# An antibody Fv against a Bacteroidota cold-shock domain protein

An arginine sits on a loop of the target, a cold-shock domain (CSD) protein from Bacteroidota, beside a patch of aromatic side chains on neighbouring strands. This loop and patch formed the site for a ranked series of antibody Fv mutants.

Target sequence: MWLKKVVNYFTGEDESFEKKGKVKFFNRKRGYGFIEPENMDRDVFVHVTSLEDKISKGDEVAFEVEASDKGLEARKVRLI

Starting design: VH: QVQLVQSGAEVKKPGASVKVSCKGSGYTNTQLFIHWVRQAPGQRLEWIGEIMVYLRIPKYNQKFKGRVTLTVDISASTAYMELSSLRSEDTAVYYCARESNTDDIPLDIWGQGTLVTVSS VL: DVVMTQSPLSLPVTPGEPASISCRSSQSLVDDDGFTGLNWYLQKPGQSPQLLIYGVSNRASGVPDRFSGSGSGTDFTLKISRVEAEDVGVYYCMQSLQLPFTFGQGTKVEIK

In silico complex, binder last:
């Protein structure tokens, strides 16, 4: 627990710690949605090509966050 | 309550362009679409296109592709529709409308409309 | 493009009587998740269109319960159980399954 967090920090293995959040909405016909993350005060955009699982409003998900010039974007989104 | 307030009526000559604005009030996020719809006198409503505000990505009715440009200025909470190479048959009331993405509710809030008259 | 066809195109009514408007689509409006993209709008004289019903049968906020929608696949109906004077205007069905969104011809409801 403590040691595992410290080891991940020093290995540099993915400064993108796995984030968790709840799907705010996902529009399947348009191929995008937003996730409300647990530990961030900004919603995170998700495109259908970044999904590993099919998601719906209210689902709990794990993902990685990537910054862009338009905002925050989720990658490798999967159900938990 | 979210409201959409459009720019005023325009009178144009054939071949000109018109740019209609649609200012949102009461919203601060970008997780929505702004659609544009027109209605010529005595005719049915006709969808022109949409813009996804967050990504600033428009999609157009193919009928208007090449003549219509949809943009958004997020800092001003304003969407724009520009229609070029105007013809008399483009005389219509032009509406902007919101799509709520959270509940699958299309075109749930509409602007008041902007009359564009194209006359020679 | 999905063609939307309304019937009737003109509907004179007496206040207090029911009204029924038919809408047919040229193809199924059901998406892969079972949602049906059929919506109803009312345009009162001199006003912008207003949403009445979305997803076949869901009343929009503030819409009286005398308005109801039904149907499936390609065949849909809007009913007004008792028409009031404020219900006059043009009613449009609209499909939101795919782009471009397309509207029916409209049904003009007026007091006779």
């Amino acid at each position: 627990m403590w040691l595992k967090k410290v080891v991940n920090y020093f290995t540099g293995e993915d400064e993108s710690f796995e984030k968790k959040g709840k799907v705010k909405f996902f529009n399947r016909k348009r191929g995008y949605g937003f996730i409300e993350p647990e530990n961030m005060d900004r919603d995170v955009f998700v495109h259908v090509t970044s999904l590993e699982d099919k998601i719906s409003k209210g689902d709990e998900v794990a993902f990685e966050v990537e910054a862009s010039d338009k905002g925050l974007e989720a990658r490798k989104v999967r159900l938990i | 309550q979210v409201q959409l307030v459009q720019s005023g009526a325009e009178v144009k000559k054939p071949g000109a362009s018109v740019k209609v604005s649609c200012k949102g009030s009461g919203y601060t996020n970008t997780q929505l679409f702004i659609h544009w719809v027109r209605q010529a006198p005595g005719q049915r409503l006709e969808w022109i296109g949409e813009i996804m505000v967050y990504l600033r990505i428009p999609k157009y009715n193919q009928k208007f592709k090449g003549r219509v440009t949809l943009t958004v200025d997020i800092s001003a909470s304003t969407a724009y529709m520009e229609l070029s190479s105007l013809r008399s048959e483009d005389t219509a009331v032009y509406y902007c409308a919101r799509e709520s993405n959270t509940d699958d509710i299309p075109l749930d809030i509409w602007g008041q409309g902007t009359l564009v008259t194209v006359s020679s | 493009d999905v063609v939307m066809t309304q019937s009737p195109l003109s509907l004179p009514v007496t206040p207090g009587e029911p009204a029924s408007i038919s809408c047919r689509s040229s193809q199924s409006l059901v998406d892969d998740d079972g949602f049906t993209g059929l919506n109803w709008y009312l345009q009162k004289p001199g006003q912008s269109p207003q949403l009445l019903i979305y997803g076949v049968s869901n009343r929009a906020s503030g819409v009286p319960d005398r308005f109801s929608g039904s149907g499936s696949g390609t065949d849909f109906t809007l009913k007004i159980s008792r028409v009031e004077a404020e219900d006059v205007g043009v009613y449009y069905c609209m499909q939101s399954l795919q782009l471009p969104f397309t509207f029916g011809q409209g049904t003009k409801v007026e007091i006779k």

All structures here were predicted, and every outcome was computed from their interfaces rather than measured. Binder residues are marked VH or VL and numbered sequentially along each chain, not by an antibody scheme; unmarked residues belong to the target.

In the starting model, that arginine, R30, formed salt bridges with VH E50 and VH E99, while VH F33 lay against R30 and Y32. VH Q31, VH M52, VH Y54, VH L55 and VH N101 covered the aromatic patch of F25, Y32, F34 and F45. Each mutant was made from, and compared with, the working design, meaning the best one so far.

## 1. VH M52H

Replacing VH M52 with histidine lowered predicted affinity. The methionine, in CDR-H2, had rested against Y32. The mutant could not be placed reliably on the target, so its contacts offered no explanation.

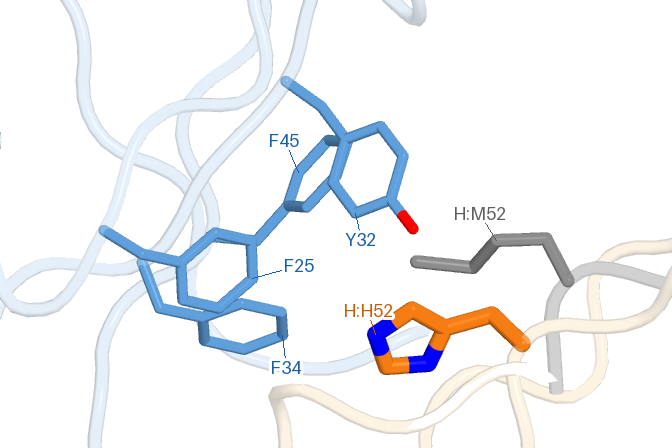
VH M52H near F25, Y32, F34 and F45, with the old side chain in gray, the new one in orange and target residues in blue. Each close-up shows one of several predicted models, with close polar atoms joined by dashes; some don't hold up in repeat predictions, and the text doesn't count them.

## 2. VH E50M

VH E50M was predicted to weaken binding greatly. The CDR-H2 glutamate had paired with R30, a salt bridge that uncharged methionine cannot make. Losing it was the likely cause, although the mutant's pose was uncertain.

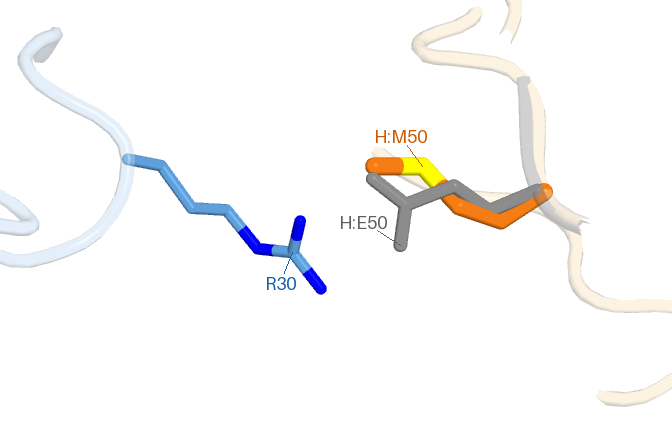
VH E50M beside R30, with the mutant laid onto the earlier design's pose.

## 3. VH L32H/I57T

With VH L32H/I57T, predicted affinity was higher, and this mutant became the working design. Neither position, in CDR-H1 and CDR-H2 respectively, touched the target consistently before or after, and VH L55 lost its packing against K70. Both replacements made a hydrophobic side chain more polar, but the contacts did not explain the gain.

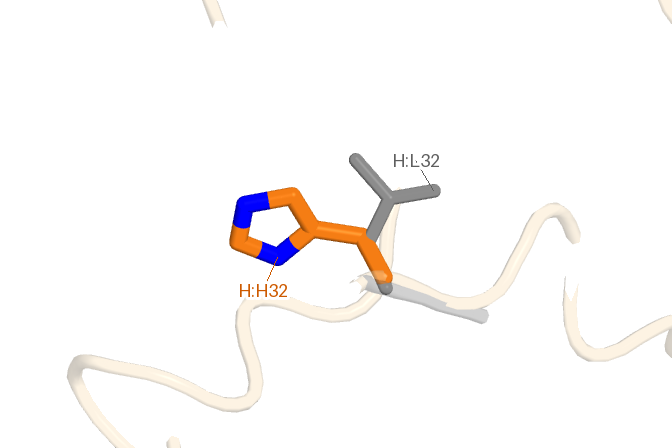
VH L32H, with no target residue near enough to draw.

## 4. VH Q31W/E99Q

The VH Q31W/E99Q mutant was expected to be a weaker binder. In the working design, VH Q31 of CDR-H1 hydrogen-bonded to K24 and D43 while lying against F25 and F34; tryptophan only packed against F34 and D43. In CDR-H3, VH E99Q reduced a salt bridge with R30 to a hydrogen bond. Either loss of polar pairing could have been responsible.

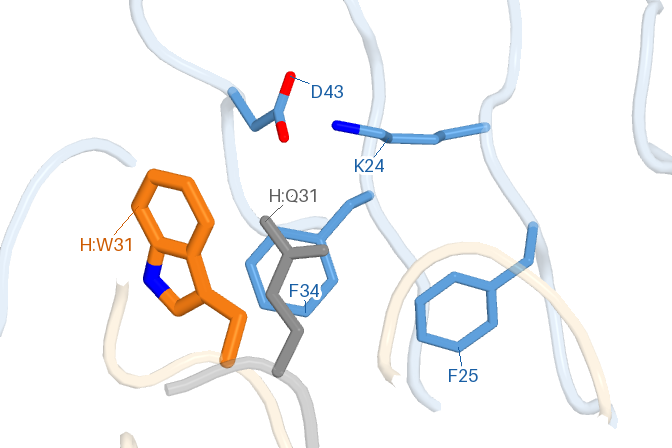
VH Q31W with K24, F25, F34 and D43.

## 5. VH Y54E/T102D

By the model, VH Y54E/T102D was less likely to bind. The CDR-H2 tyrosine had spanned F34, F45 and K70 and hydrogen-bonded to the L72 backbone, whereas glutamate kept only F34. VH position 102 merely grazed the target with either residue. Trading a ring for a charge on the aromatic patch probably cost more than a new contact between VH M52 and F34 returned, though that replacement was not tested alone.

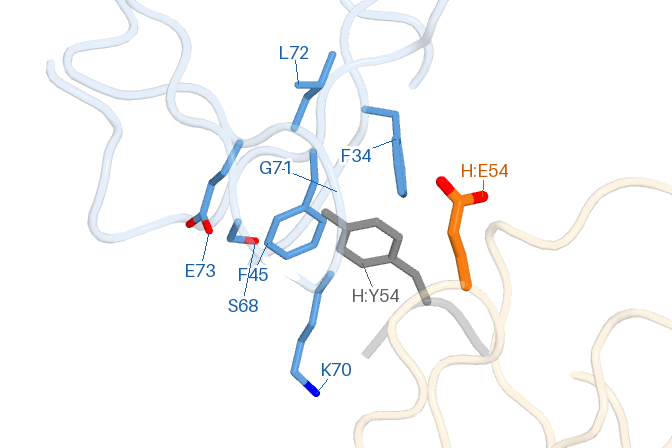
VH Y54E among target residues including F34, F45, K70 and L72.

## 6. VH Q31H/N101Q

VH Q31H/N101Q left predicted affinity about the same and was not carried forward. Histidine preserved the packing against F25 and F34 and the hydrogen bond to D43, but not the one to K24. In CDR-H3, VH Q101 stayed against F25 without the asparagine's hydrogen bonds to N27 and Y32. The lost bonds thus appeared dispensable in this combination.

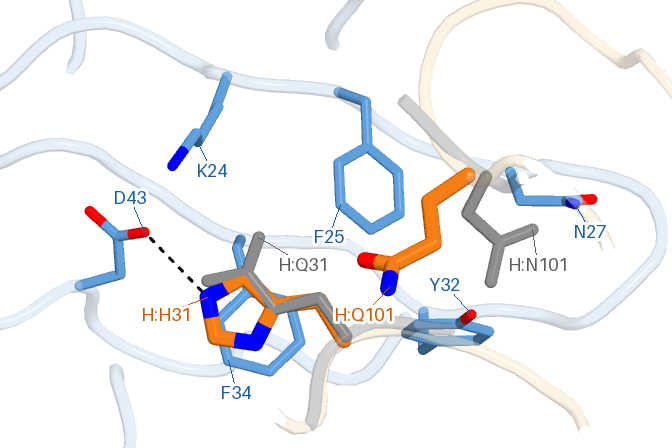
VH Q31H/N101Q with K24, F25, N27, Y32, F34 and D43.

## 7. VH Q31N/VL F101Q

Predicted affinity was far lower for VH Q31N/VL F101Q, and no dependable pose emerged. Asparagine is one methylene shorter than glutamine and may have fallen short of K24 and D43. VL F101, in CDR-L3, had only brushed R30, but its ring might have supported the surrounding loops. The two effects could not be separated.

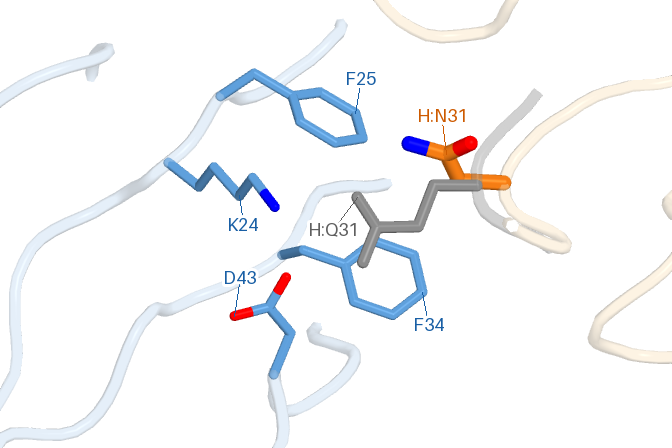
VH Q31N with K24, F25, F34 and D43.

## 8. VH Q31F/M52K

VH Q31F/M52K was expected to be a much weaker binder. The model settled on no trustworthy pose, leaving only inference from the old contacts. Phenylalanine lacks the amide that had bonded to K24 and D43, and lysine would bring a positive charge next to Y32, in a site already rich in basic residues.

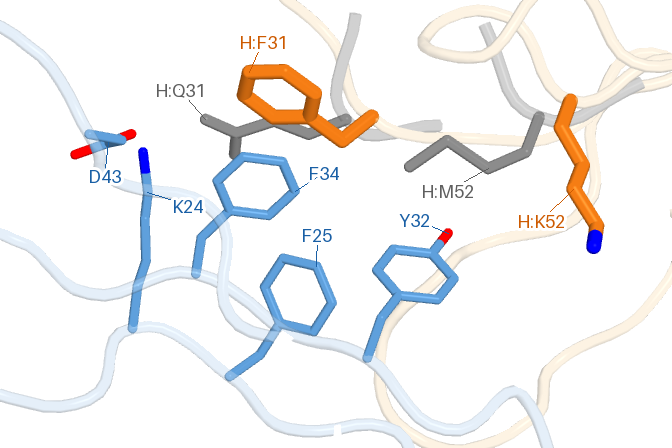
VH Q31F/M52K with K24, F25, Y32, F34 and D43.

## 9. VH M52W/N101L

The pair VH M52W/N101L was predicted to weaken binding. Tryptophan reached F45 as well as Y32. Leucine lay against F25, N27 and R30, with a backbone hydrogen bond to N27 but no bond to Y32. Nearby, VH L55 left F45 for K70, VH Y54 lost K70, and VH D104 gained a hydrogen bond to N27. The bulky tryptophan may have displaced its CDR-H2 neighbours, offsetting the added packing.

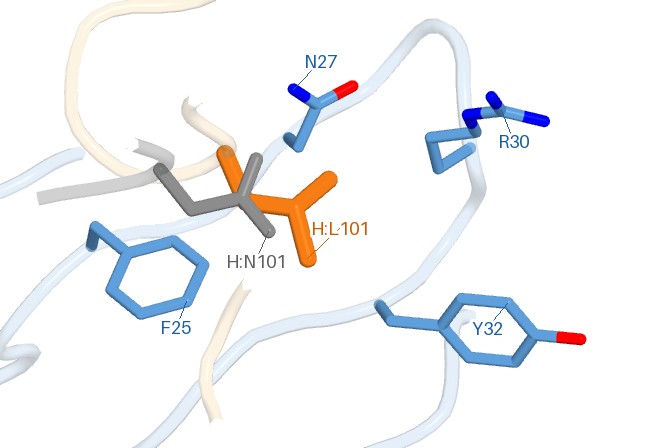
VH N101L with F25, N27, R30 and Y32.

## 10. VH Q31R/VL D33E

VH Q31R/VL D33E lowered predicted affinity. Arginine kept the aromatic packing and formed a salt bridge with D43, but also brought its charge close to the positive K24. In CDR-L1, VL D33 had made a salt bridge with R28, which the longer glutamate scarcely touched. Repulsion, the lost bridge or both may have outweighed the new pairing.

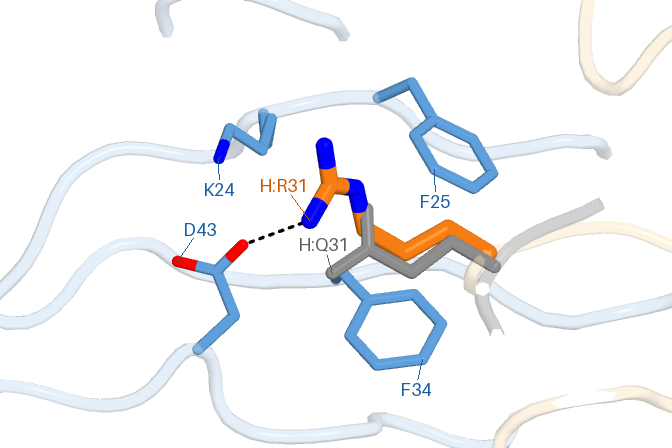
VH Q31R with K24, F25, F34 and D43.

## 11. VH M52H/VL D32S

VH M52H/VL D32S was predicted to strengthen binding and became the working design. Histidine lay against Y32, as methionine had, and also hydrogen-bonded to it. VH Q31 gained packing against K24 and a backbone hydrogen bond to Y32, while VL position 32 had no persistent target contact in either form.

The same histidine had fared worse alone in mutant 1. The difference therefore seemed to lie in VL D32S, the inherited VH L32H/I57T, or both.

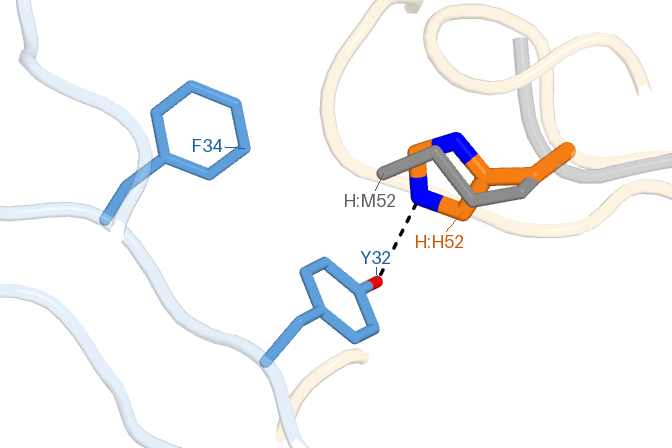
VH M52H with Y32 and F34.

## 12. VH N29F

Predicted affinity was far higher with VH N29F, which joined the working design. Neither residue at this CDR-H1 position held a lasting contact with the target. Moreover, VH Q31 lost its packing against K24, and VH H52 its hydrogen bond to Y32, so the contacts did not account for the result. Antibodies often bury a hydrophobic residue here, and phenylalanine may have steadied the loop carrying VH Q31.

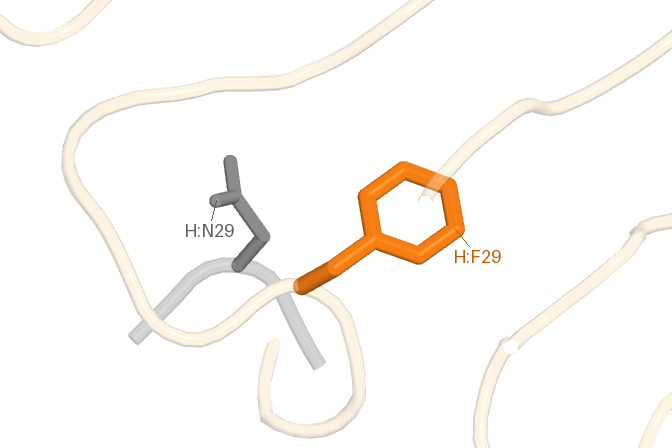
VH N29F, with no target residue close enough to show.

## 13. VH Y54H/T102H

VH Y54H/T102H was about as likely to bind, by the model, so the working design stood. VH H54 retained the packing against F34, F45 and K70 without the hydrogen bond to L72, and VH position 102 still only skimmed N27. Together with mutant 5, this suggested that a ring at VH position 54 mattered more than that hydrogen bond.

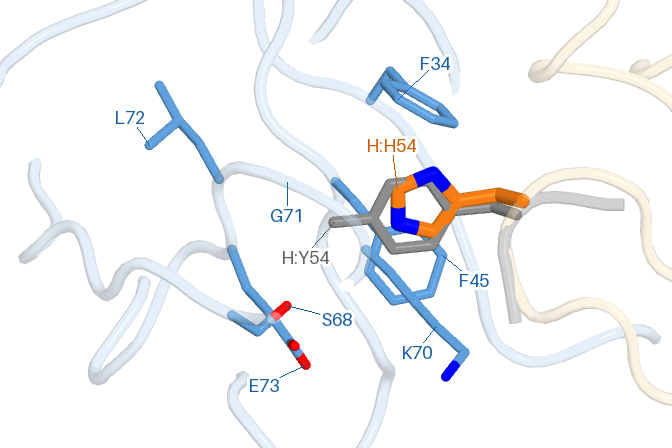
VH Y54H among target residues including F34, F45, K70 and L72.

## 14. VH D103L/VL S96G

Predicted affinity hardly moved with VH D103L/VL S96G, and neither replacement was kept. The CDR-H3 aspartate had touched N27 and hydrogen-bonded to the R28 backbone; leucine leaned on R28 and K29 instead. In CDR-L3, glycine lost the serine's backbone hydrogen bond to K29. New salt bridges from VH D104 and VL D31 to K29 may have compensated.

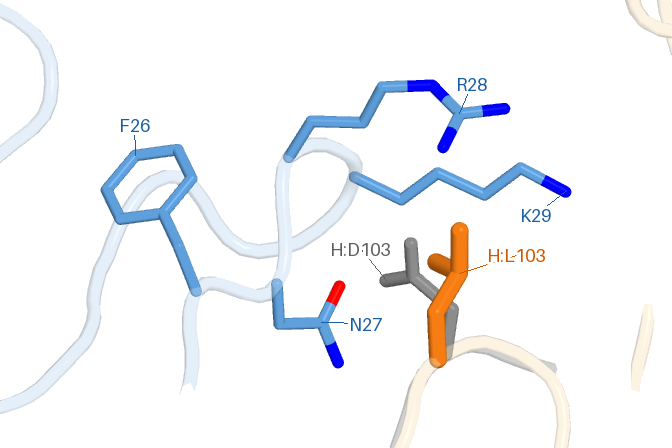
VH D103L with F26, N27, R28 and K29.

## 15. VH F33A

VH F33A was predicted to weaken binding sharply. The CDR-H1 ring had pressed against R30 and Y32, and alanine maintained neither contact. Hydrogen bonds from VH Q31 to Y32 and from VH Y54 to L72 also disappeared. This single replacement suggested that the ring both supplied packing and helped seat the rest of the interface.

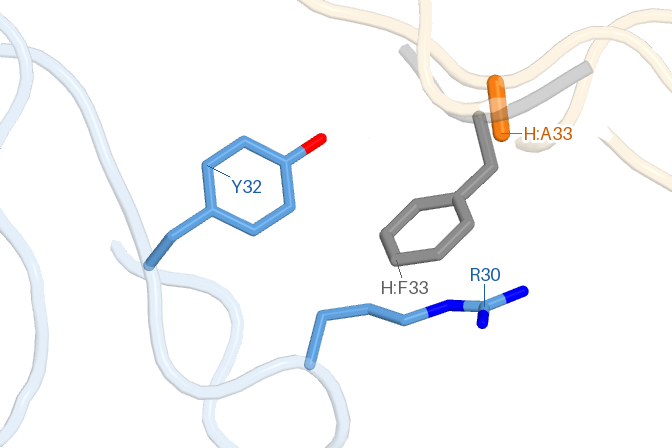
VH F33A with R30 and Y32.

## The final design and what the target favors

The best design was mutant 12, which carried VH N29F/L32H/M52H/I57T and VL D32S. Its interface was modelled with confidence, and its predicted affinity was far higher than that of the start.

Final design: VH: QVQLVQSGAEVKKPGASVKVSCKGSGYTFTQHFIHWVRQAPGQRLEWIGEIHVYLRTPKYNQKFKGRVTLTVDISASTAYMELSSLRSEDTAVYYCARESNTDDIPLDIWGQGTLVTVSS VL: DVVMTQSPLSLPVTPGEPASISCRSSQSLVDSDGFTGLNWYLQKPGQSPQLLIYGVSNRASGVPDRFSGSGSGTDFTLKISRVEAEDVGVYYCMQSLQLPFTFGQGTKVEIK

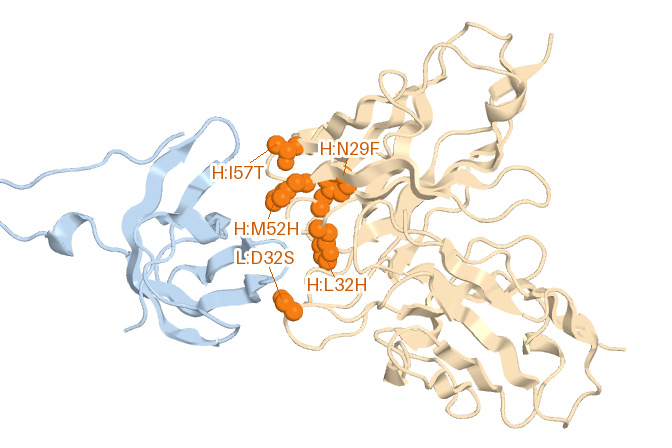
The whole final complex, with the target in pale blue, the binder in pale orange and side chains that differ from the start as orange spheres.

Around R30, the predictions favored glutamate at VH 50 and phenylalanine at VH 33, each supported by a single replacement, and probably glutamate at VH 99. Over the aromatic patch, paired replacements pointed to a ring at VH 54 and to glutamine or histidine at VH 31, both able to pack while hydrogen-bonding to D43. Asparagine or glutamine served at VH 101, and methionine or histidine at VH 52, depending on context. Away from direct contact, the predictions strongly favored phenylalanine at VH 29.

The clearest changes to avoid were removing the charge at VH 50 or the ring at VH 33. With less certainty, the predictions also disfavored an acid at VH 54, lysine or tryptophan at VH 52, and a shorter, bulky hydrophobic or positively charged side chain at VH 31.